# Side-chain substitutions in a minibinder for a PadR domain

The target was the transcription regulator PadR N-terminal domain-containing protein from Bacillota.

Target sequence: MDNLQKQFKKGVLDLLVLDLLNHGDAYGYEIISQLDKASDGYYLMKEGSLYPVLYRLEDKNLIQNYRQASEADRAVPRKYYKITEDGIQQLALMKAEWQQFYQITNHVLKG

Starting minibinder: DRRIEEILNSEEGIELQNNFEQRVEEVLEIARRNPDGDDDDDAIDAIIDALFDLFQDALRELLRRREQ

Here is the predicted structure of the unmutated complex.
């Protein structure tokens, strides 16, 4: 995978992960799996590469984690990620910015 | 695979997952506290990818033991 394609994907991963969590809470491996399936492998260069995204979004308070057992008393609690109210507001702004970027860039490329 | 998903939902699989994520968080926290290494994002990514590979190896070993 070339360096230019890597740069483009890195610029949108925050948006994609935040949007995924807007559709429901998820644990880390689940986020990787869902993005991989939704993009037919396009966005995953290395599966570990999404964890820095989660850390960054959490550091900005756009998502948060909580621990929840999926079953009764014997279940080990699992770390889930959840979009925050600030995250929902930021996601709407990011989608609008993406649409403007997409339309303007394509207009310039067409001439 | 489907068998990996089953291991991920097992008690042992969830514990491995939690431990892996804790180690990733520690790496990222150290990187954040040393900001002059910002151009080392590729190196941080490589460390995390190596941790992820080790985690996947542990999950596969767990699966292999259960098939024995």
């Amino acid at each position: 995978m070339d360096n230019l394609q890597k740069q483009f994907k890195k610029g949108v991963l925050d948006l994609l992960v935040l949007d995924l969590l807007n559709h429901g809470d998820a644990y880390g491996y689940e986020i990787i799996s869902q993005l991989d399936k939704a993009s037919d492998g396009y966005y995953l260069m290395k599966e570990g590469s999404l964890y820095p995204v989660l850390y960054r979004l959490e550091d900005k308070n756009l998502i948060q984690n909580y621990r929840q057992a999926s079953e009764a008393d014997r279940a080990v609690p699992r770390k889930y990620y959840k979009i925050t109210e600030d995250g929902i507001q930021q996601l709407a702004l990011m989608k609008a910015e993406w649409q403007q970027f997409y339309q303007i860039t394509n207009h310039v490329l067409k001439g | 695979d489907r068998r990996i998903e089953e291991i991920l939902n097992s008690e042992e699989g969830i514990e491995l997952q939690n431990n892996f994520e804790q180690r990733v968080e520690e790496v990222l926290e150290i990187a954040r506290r040393n900001p002059d290494g910002d151009d080392d994002d590729d190196a941080i990514d490589a460390i995390i990818d190596a941790l992820f590979d080790l985690f996947q190896d542990a999950l596969r070993e767990l699966l292999r033991r259960r098939e024995q």

All structures and binding effects described here were predicted by computation, not measured in a laboratory.

## 1. Position 25

The first candidate, E to M at position 25 in binder helix 2, was a poorer predicted binder than the starting design, which remained the running best. E25 had formed a salt bridge with target K79. Removing that charge without an adequate replacement contact may have been the cost, but the candidate could not be placed reliably.

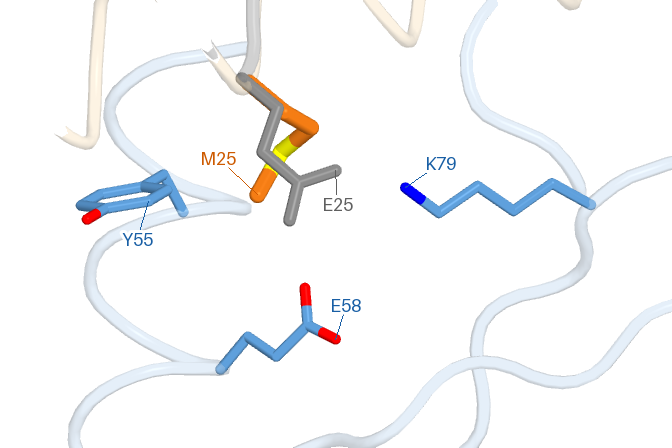
E to M at position 25, overlaid on the earlier pose near target Y55, E58 and K79, with the old side chain gray, the new one orange and target residues blue. In every panel, a dashed line is a polar contact in that particular model; the text counts only contacts that most of the models share.

## 2. Position 48

I to R at position 48, in helix 3, was strongly disfavored by the calculation. The isoleucine had rested against target G48 and P52. Although the new pose was uncertain, a long, charged arginine probably suited this close, nonpolar contact poorly.

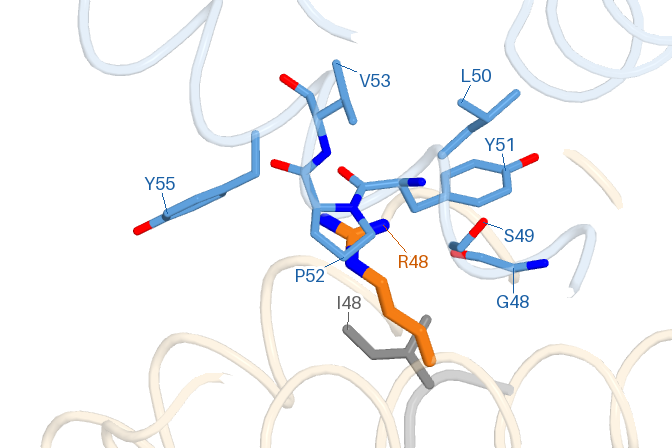
I to R at position 48, overlaid on the earlier pose near target G48, Y51 and P52.

## 3. Positions 21 and 28

Combining E to D at position 21 with L to H at position 28, both in helix 2, ranked lower. E21 had hydrogen-bonded to and lain against target Y51, while L28 had covered target P52 and Y55. Shorter reach or added polarity might have been responsible, but no dependable pose emerged and the effects were inseparable.

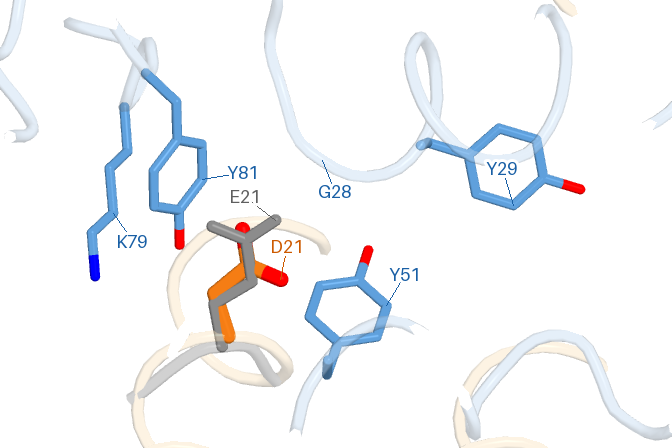
E to D at position 21, overlaid on the earlier pose near target Y29, Y51 and Y81.

## 4. Position 45

D to E at position 45, in helix 3, was favored by the calculation and became the running best. The aspartate had paired with target K10, whereas the longer glutamate paired with target K6 and touched target G48, suggesting that reach mattered. Binder F20 and I48 also met target E47, and binder L28 met target Y51, although binder F52 lost contact with target Y29, I32 and G48.

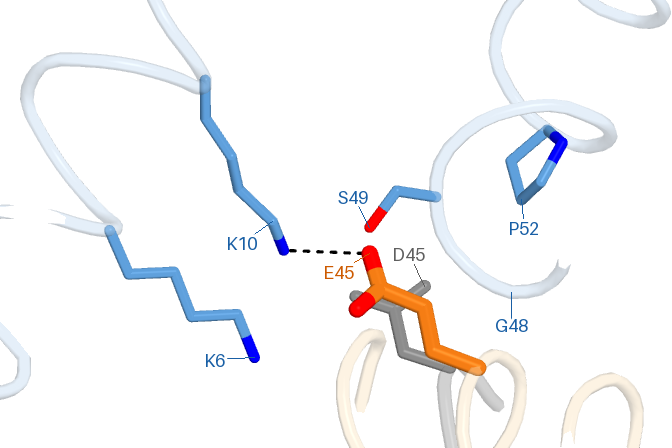
D to E at position 45, with target K6, K10 and G48.

## 5. Position 5

E to L at position 5, in helix 1, was predicted to be harmless but no improvement, and was not kept. Leucine settled against target Y29, which the glutamate had only grazed. Extra nonpolar contact here apparently added little.

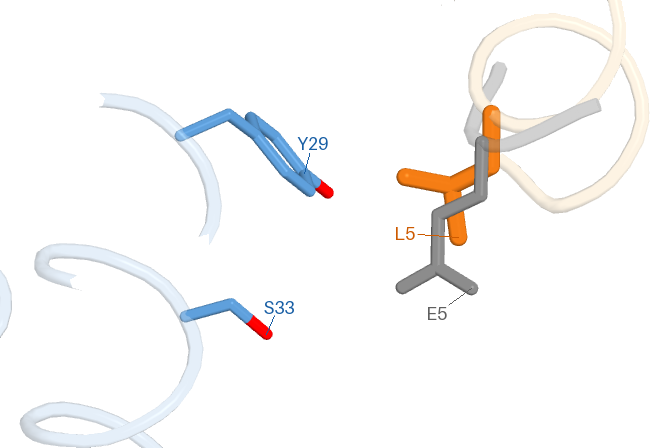
E to L at position 5, with target Y29 and S33.

## 6. Positions 24, 45 and 52

With V to P at position 24, E to D at position 45 and F to L at position 52, the candidate was much less likely to bind, by the model. No trustworthy pose was obtained. Previously, V24 had contacted target Y51, E45 target K6 and G48, and F52 target E47. Aspartate 45 reversed the earlier gain, proline may have distorted helix 2, and leucine offered less surface in helix 3, but their shares of the loss were unknown.

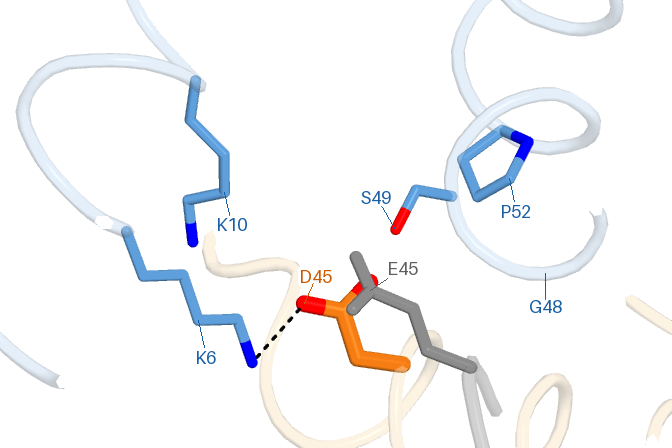
E to D at position 45, with target K6, K10 and G48.

## 7. Positions 10, 11 and 30

S to T at position 10, E to A at position 11 and I to A at position 30 together gave a better predicted binder, the new running best. Neither loop position 10 nor helix 2 position 30 touched the target consistently, before or after. At the start of helix 2, A11 only brushed target V76, against which the glutamate had rested. These contacts did not explain the gain.

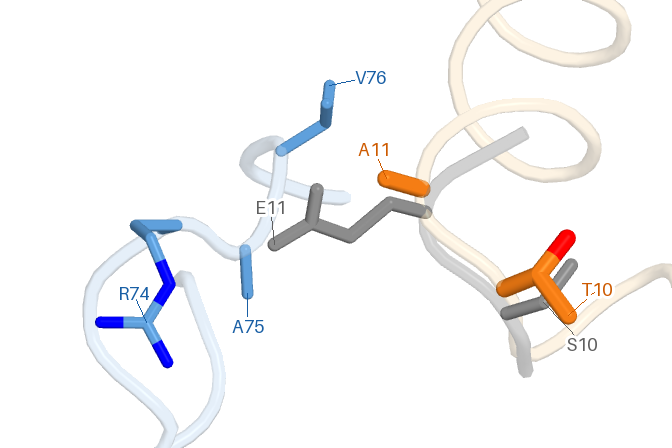
E to A at position 11 and S to T at position 10, with target R74, A75 and V76.

## 8. Position 17

Q to Y at position 17, in helix 2, was predicted to be helpful and was carried forward. Glutamine had made only glancing contact with target Y27, Y29, Y51 and R78. Tyrosine lay against target Y29 and hydrogen-bonded to its backbone and to target Y51. A ring bearing a hydroxyl evidently suited this aromatic patch, even though binder D49 now lay near the like-charged target E47.

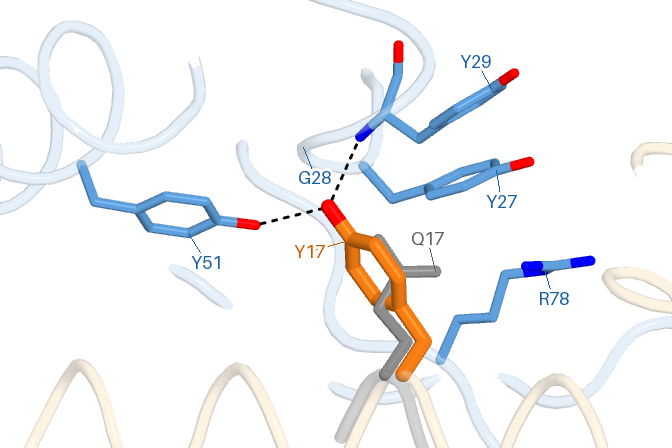
Q to Y at position 17, with target Y27, Y29, Y51 and R78.

## 9. Position 8

L to D at position 8, in helix 1, ranked about level with the running best and was set aside. The leucine's contact with target Y29 disappeared, but the backbone hydrogen bond to target R78 persisted. Binder I4 now met target Y29, perhaps compensating.

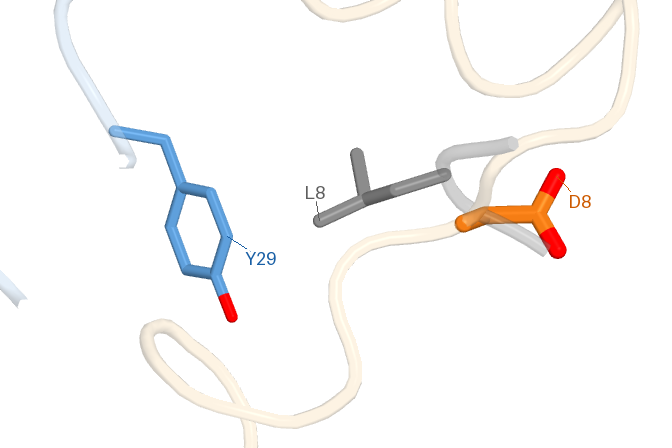
L to D at position 8, with target Y29.

## 10. Position 11

A to S at position 11 was neutral in the calculation, so alanine stayed. Both residues made a backbone hydrogen bond with target D73, an interaction that needed no added hydroxyl.

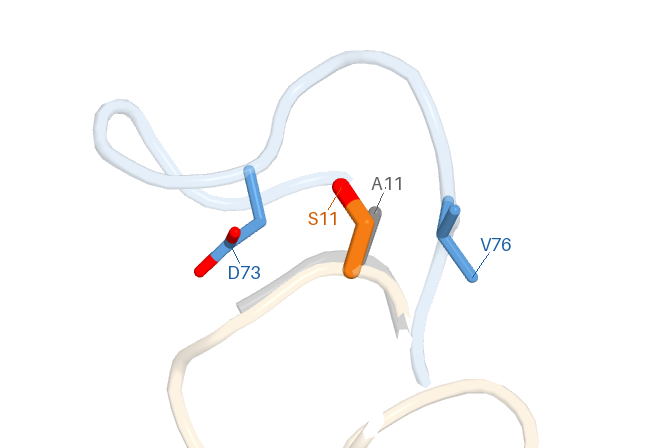
A to S at position 11, with target D73 and V76.

## 11. Position 32

R to Y at position 32, in helix 2, left predicted binding about the same and was not adopted. Tyrosine kept the contact with target Y55 but gave up the salt bridge to target D59, and binder E29 lost its hydrogen bond to target Y55. Those polar links seemed dispensable here.

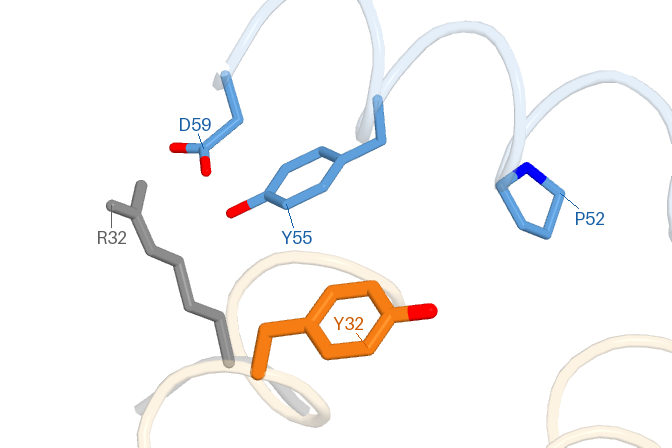
R to Y at position 32, with target P52, Y55 and D59.

## 12. Positions 8, 17 and 28

A candidate carrying L to F at position 8, Y to L at position 17 and L to F at position 28 ranked far lower. F8 added contact with target Y27, and F28 retained target Y51, P52 and Y55. L17 touched target Y27 but lacked the tyrosine's hydrogen bonds and its contact with target Y29, a plausible contributor given candidate 8. Binder E29 and R32 also lost interactions with target Y55, so the cause was not isolated.

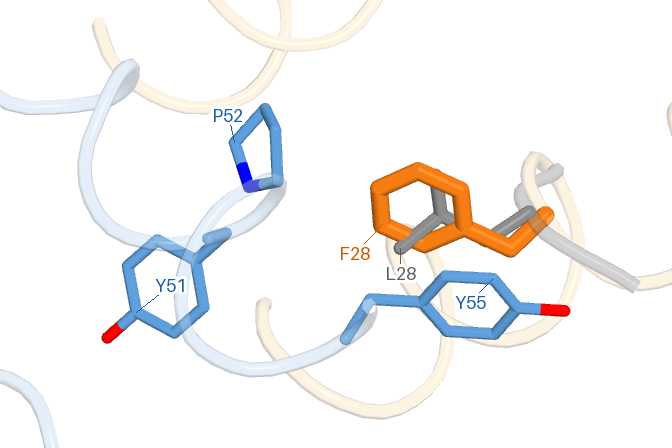
L to F at position 28, with target Y51, P52 and Y55.

## 13. Positions 15 and 17

E to R at position 15 with Y to Q at position 17, both in helix 2, was predicted to be harmful. R15 made fuller contact with target V76 than the glutamate had. Q17, however, again only skimmed the target's tyrosines, and binder L8 left target Y29. This reversal of candidate 8 probably contributed, while the arginine's own effect remained unknown.

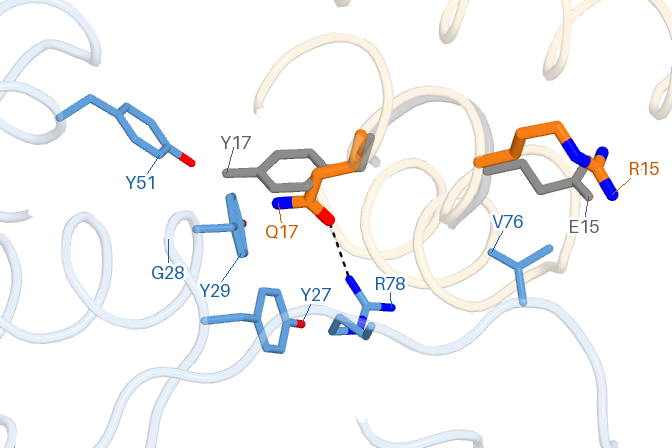
Y to Q at position 17 and E to R at position 15, with target Y29, Y51 and V76.

## 14. Positions 32 and 41

R to K at position 32 with D to M at position 41 made little difference to the prediction, and neither was retained. Lysine preserved the contact with target Y55 and the salt bridge to target D59. In helix 3, M41 exchanged a salt bridge with target K10 for nonpolar contact with target P52, possibly an even trade.

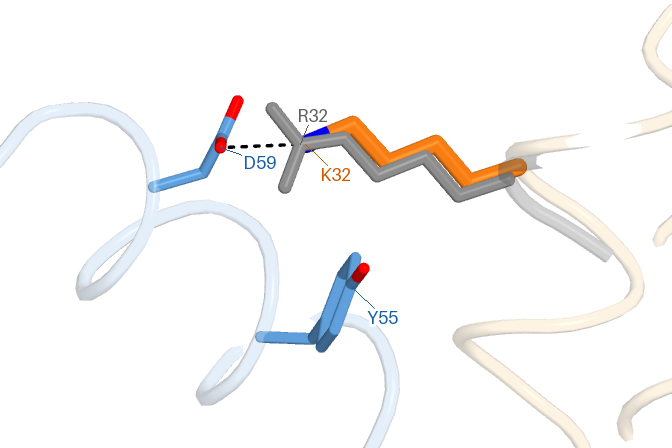
R to K at position 32, with target Y55 and D59.

## 15. Positions 25 and 47

E to F at position 25 with I to T at position 47 ranked higher and became the running best. F25 replaced the salt bridge to target K79 with contacts to target Y51 and Y55, while position 47, in helix 3, remained without a stable target partner. Binder Y17 also reached target Y27, and binder E21 hydrogen-bonded to target Y81. A broad ring may have supplied what methionine could not in candidate 1, although it was never tested apart from T47.

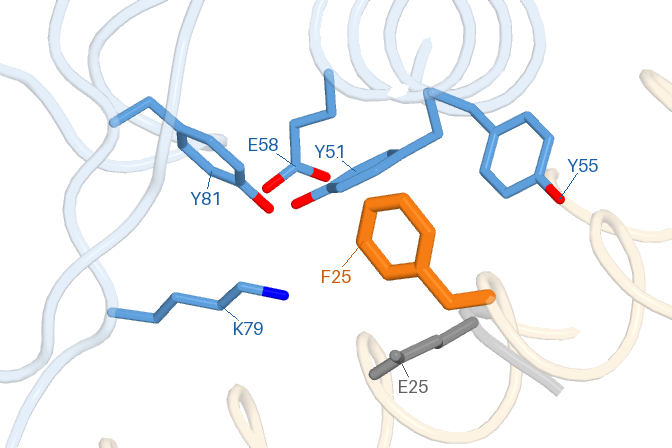
E to F at position 25, with target Y51, Y55, K79 and Y81.

## 16. Positions 15, 28 and 48

E to L at position 15, L to Y at position 28 and I to V at position 48 produced a much poorer predicted binder. L15 still touched target V76, but Y28 lost target Y51 and the shorter V48 lost target P52. Binder F25 also left target Y51, and the hydrogen bonds from binder E21 to target Y81 and binder E29 to target Y55 vanished. Altered side-chain sizes may have upset the fit, though no single substitution could be blamed.

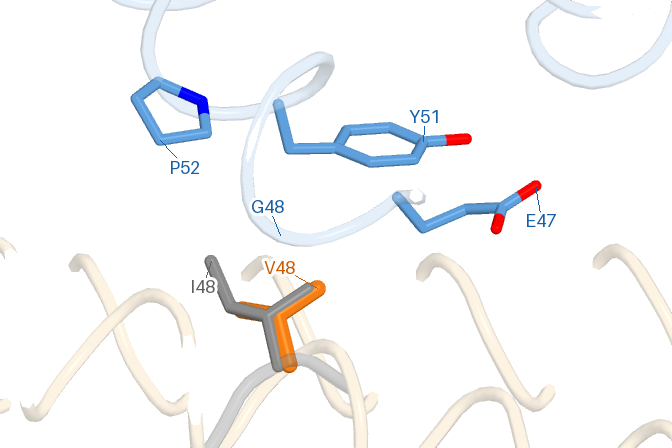
I to V at position 48, with target E47, G48, Y51 and P52.

## 17. Position 32

R to Y at position 32, now alongside F25 and T47, again ranked about the same, and arginine stayed. Tyrosine lay against target Y55 without the arginine's hydrogen bond to it or salt bridge to target D59. Covering that ring was apparently sufficient.

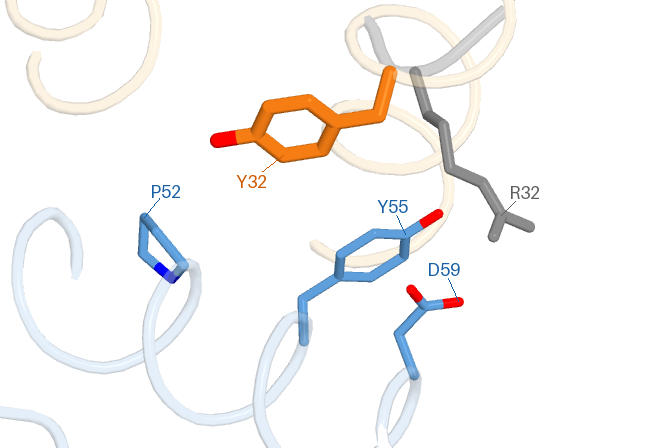
R to Y at position 32, with target P52, Y55 and D59.

## The best design and what the predictions favored

Candidate 15 was the best overall, ranking far above the starting design with a confidently predicted interface. It carried T10, A11, Y17, F25, A30, E45 and T47.

Final sequence: DRRIEEILNTAEGIELYNNFEQRVFEVLEAARRNPDGDDDDDAIEATIDALFDLFQDALRELLRRREQ

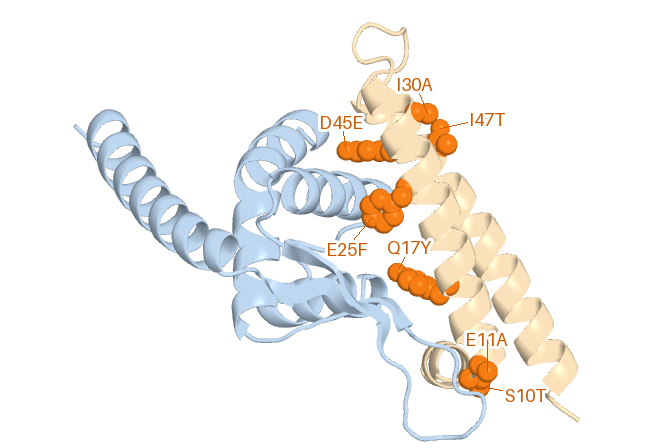
The final complex, with the target pale blue, the binder pale orange and side chains that differ from the start as orange spheres.

The predictions favored a binder whose helix 2 covered the target's tyrosines Y27, Y29, Y51 and Y55. At binder position 17 they preferred tyrosine, which combined ring contact with hydrogen bonding. At position 25 they preferred phenylalanine, with the caveat that it arrived with T47. Binder F20, E21, V24 and L28 completed the surface around target Y51. In helix 3, the calculation favored glutamate at position 45, reaching target K6, and retained isoleucine at position 48, against target G48 and P52. Binder positions 5, 8, 11 and 32 tolerated the alternatives tested singly.

The clearest choices to avoid were arginine at position 48 and methionine in place of glutamate 25. Giving up tyrosine 17, replacing leucine 28, shortening residues 21, 48 or 52, and placing proline at position 24 also accompanied poorer predicted binding, though only in combination with other substitutions.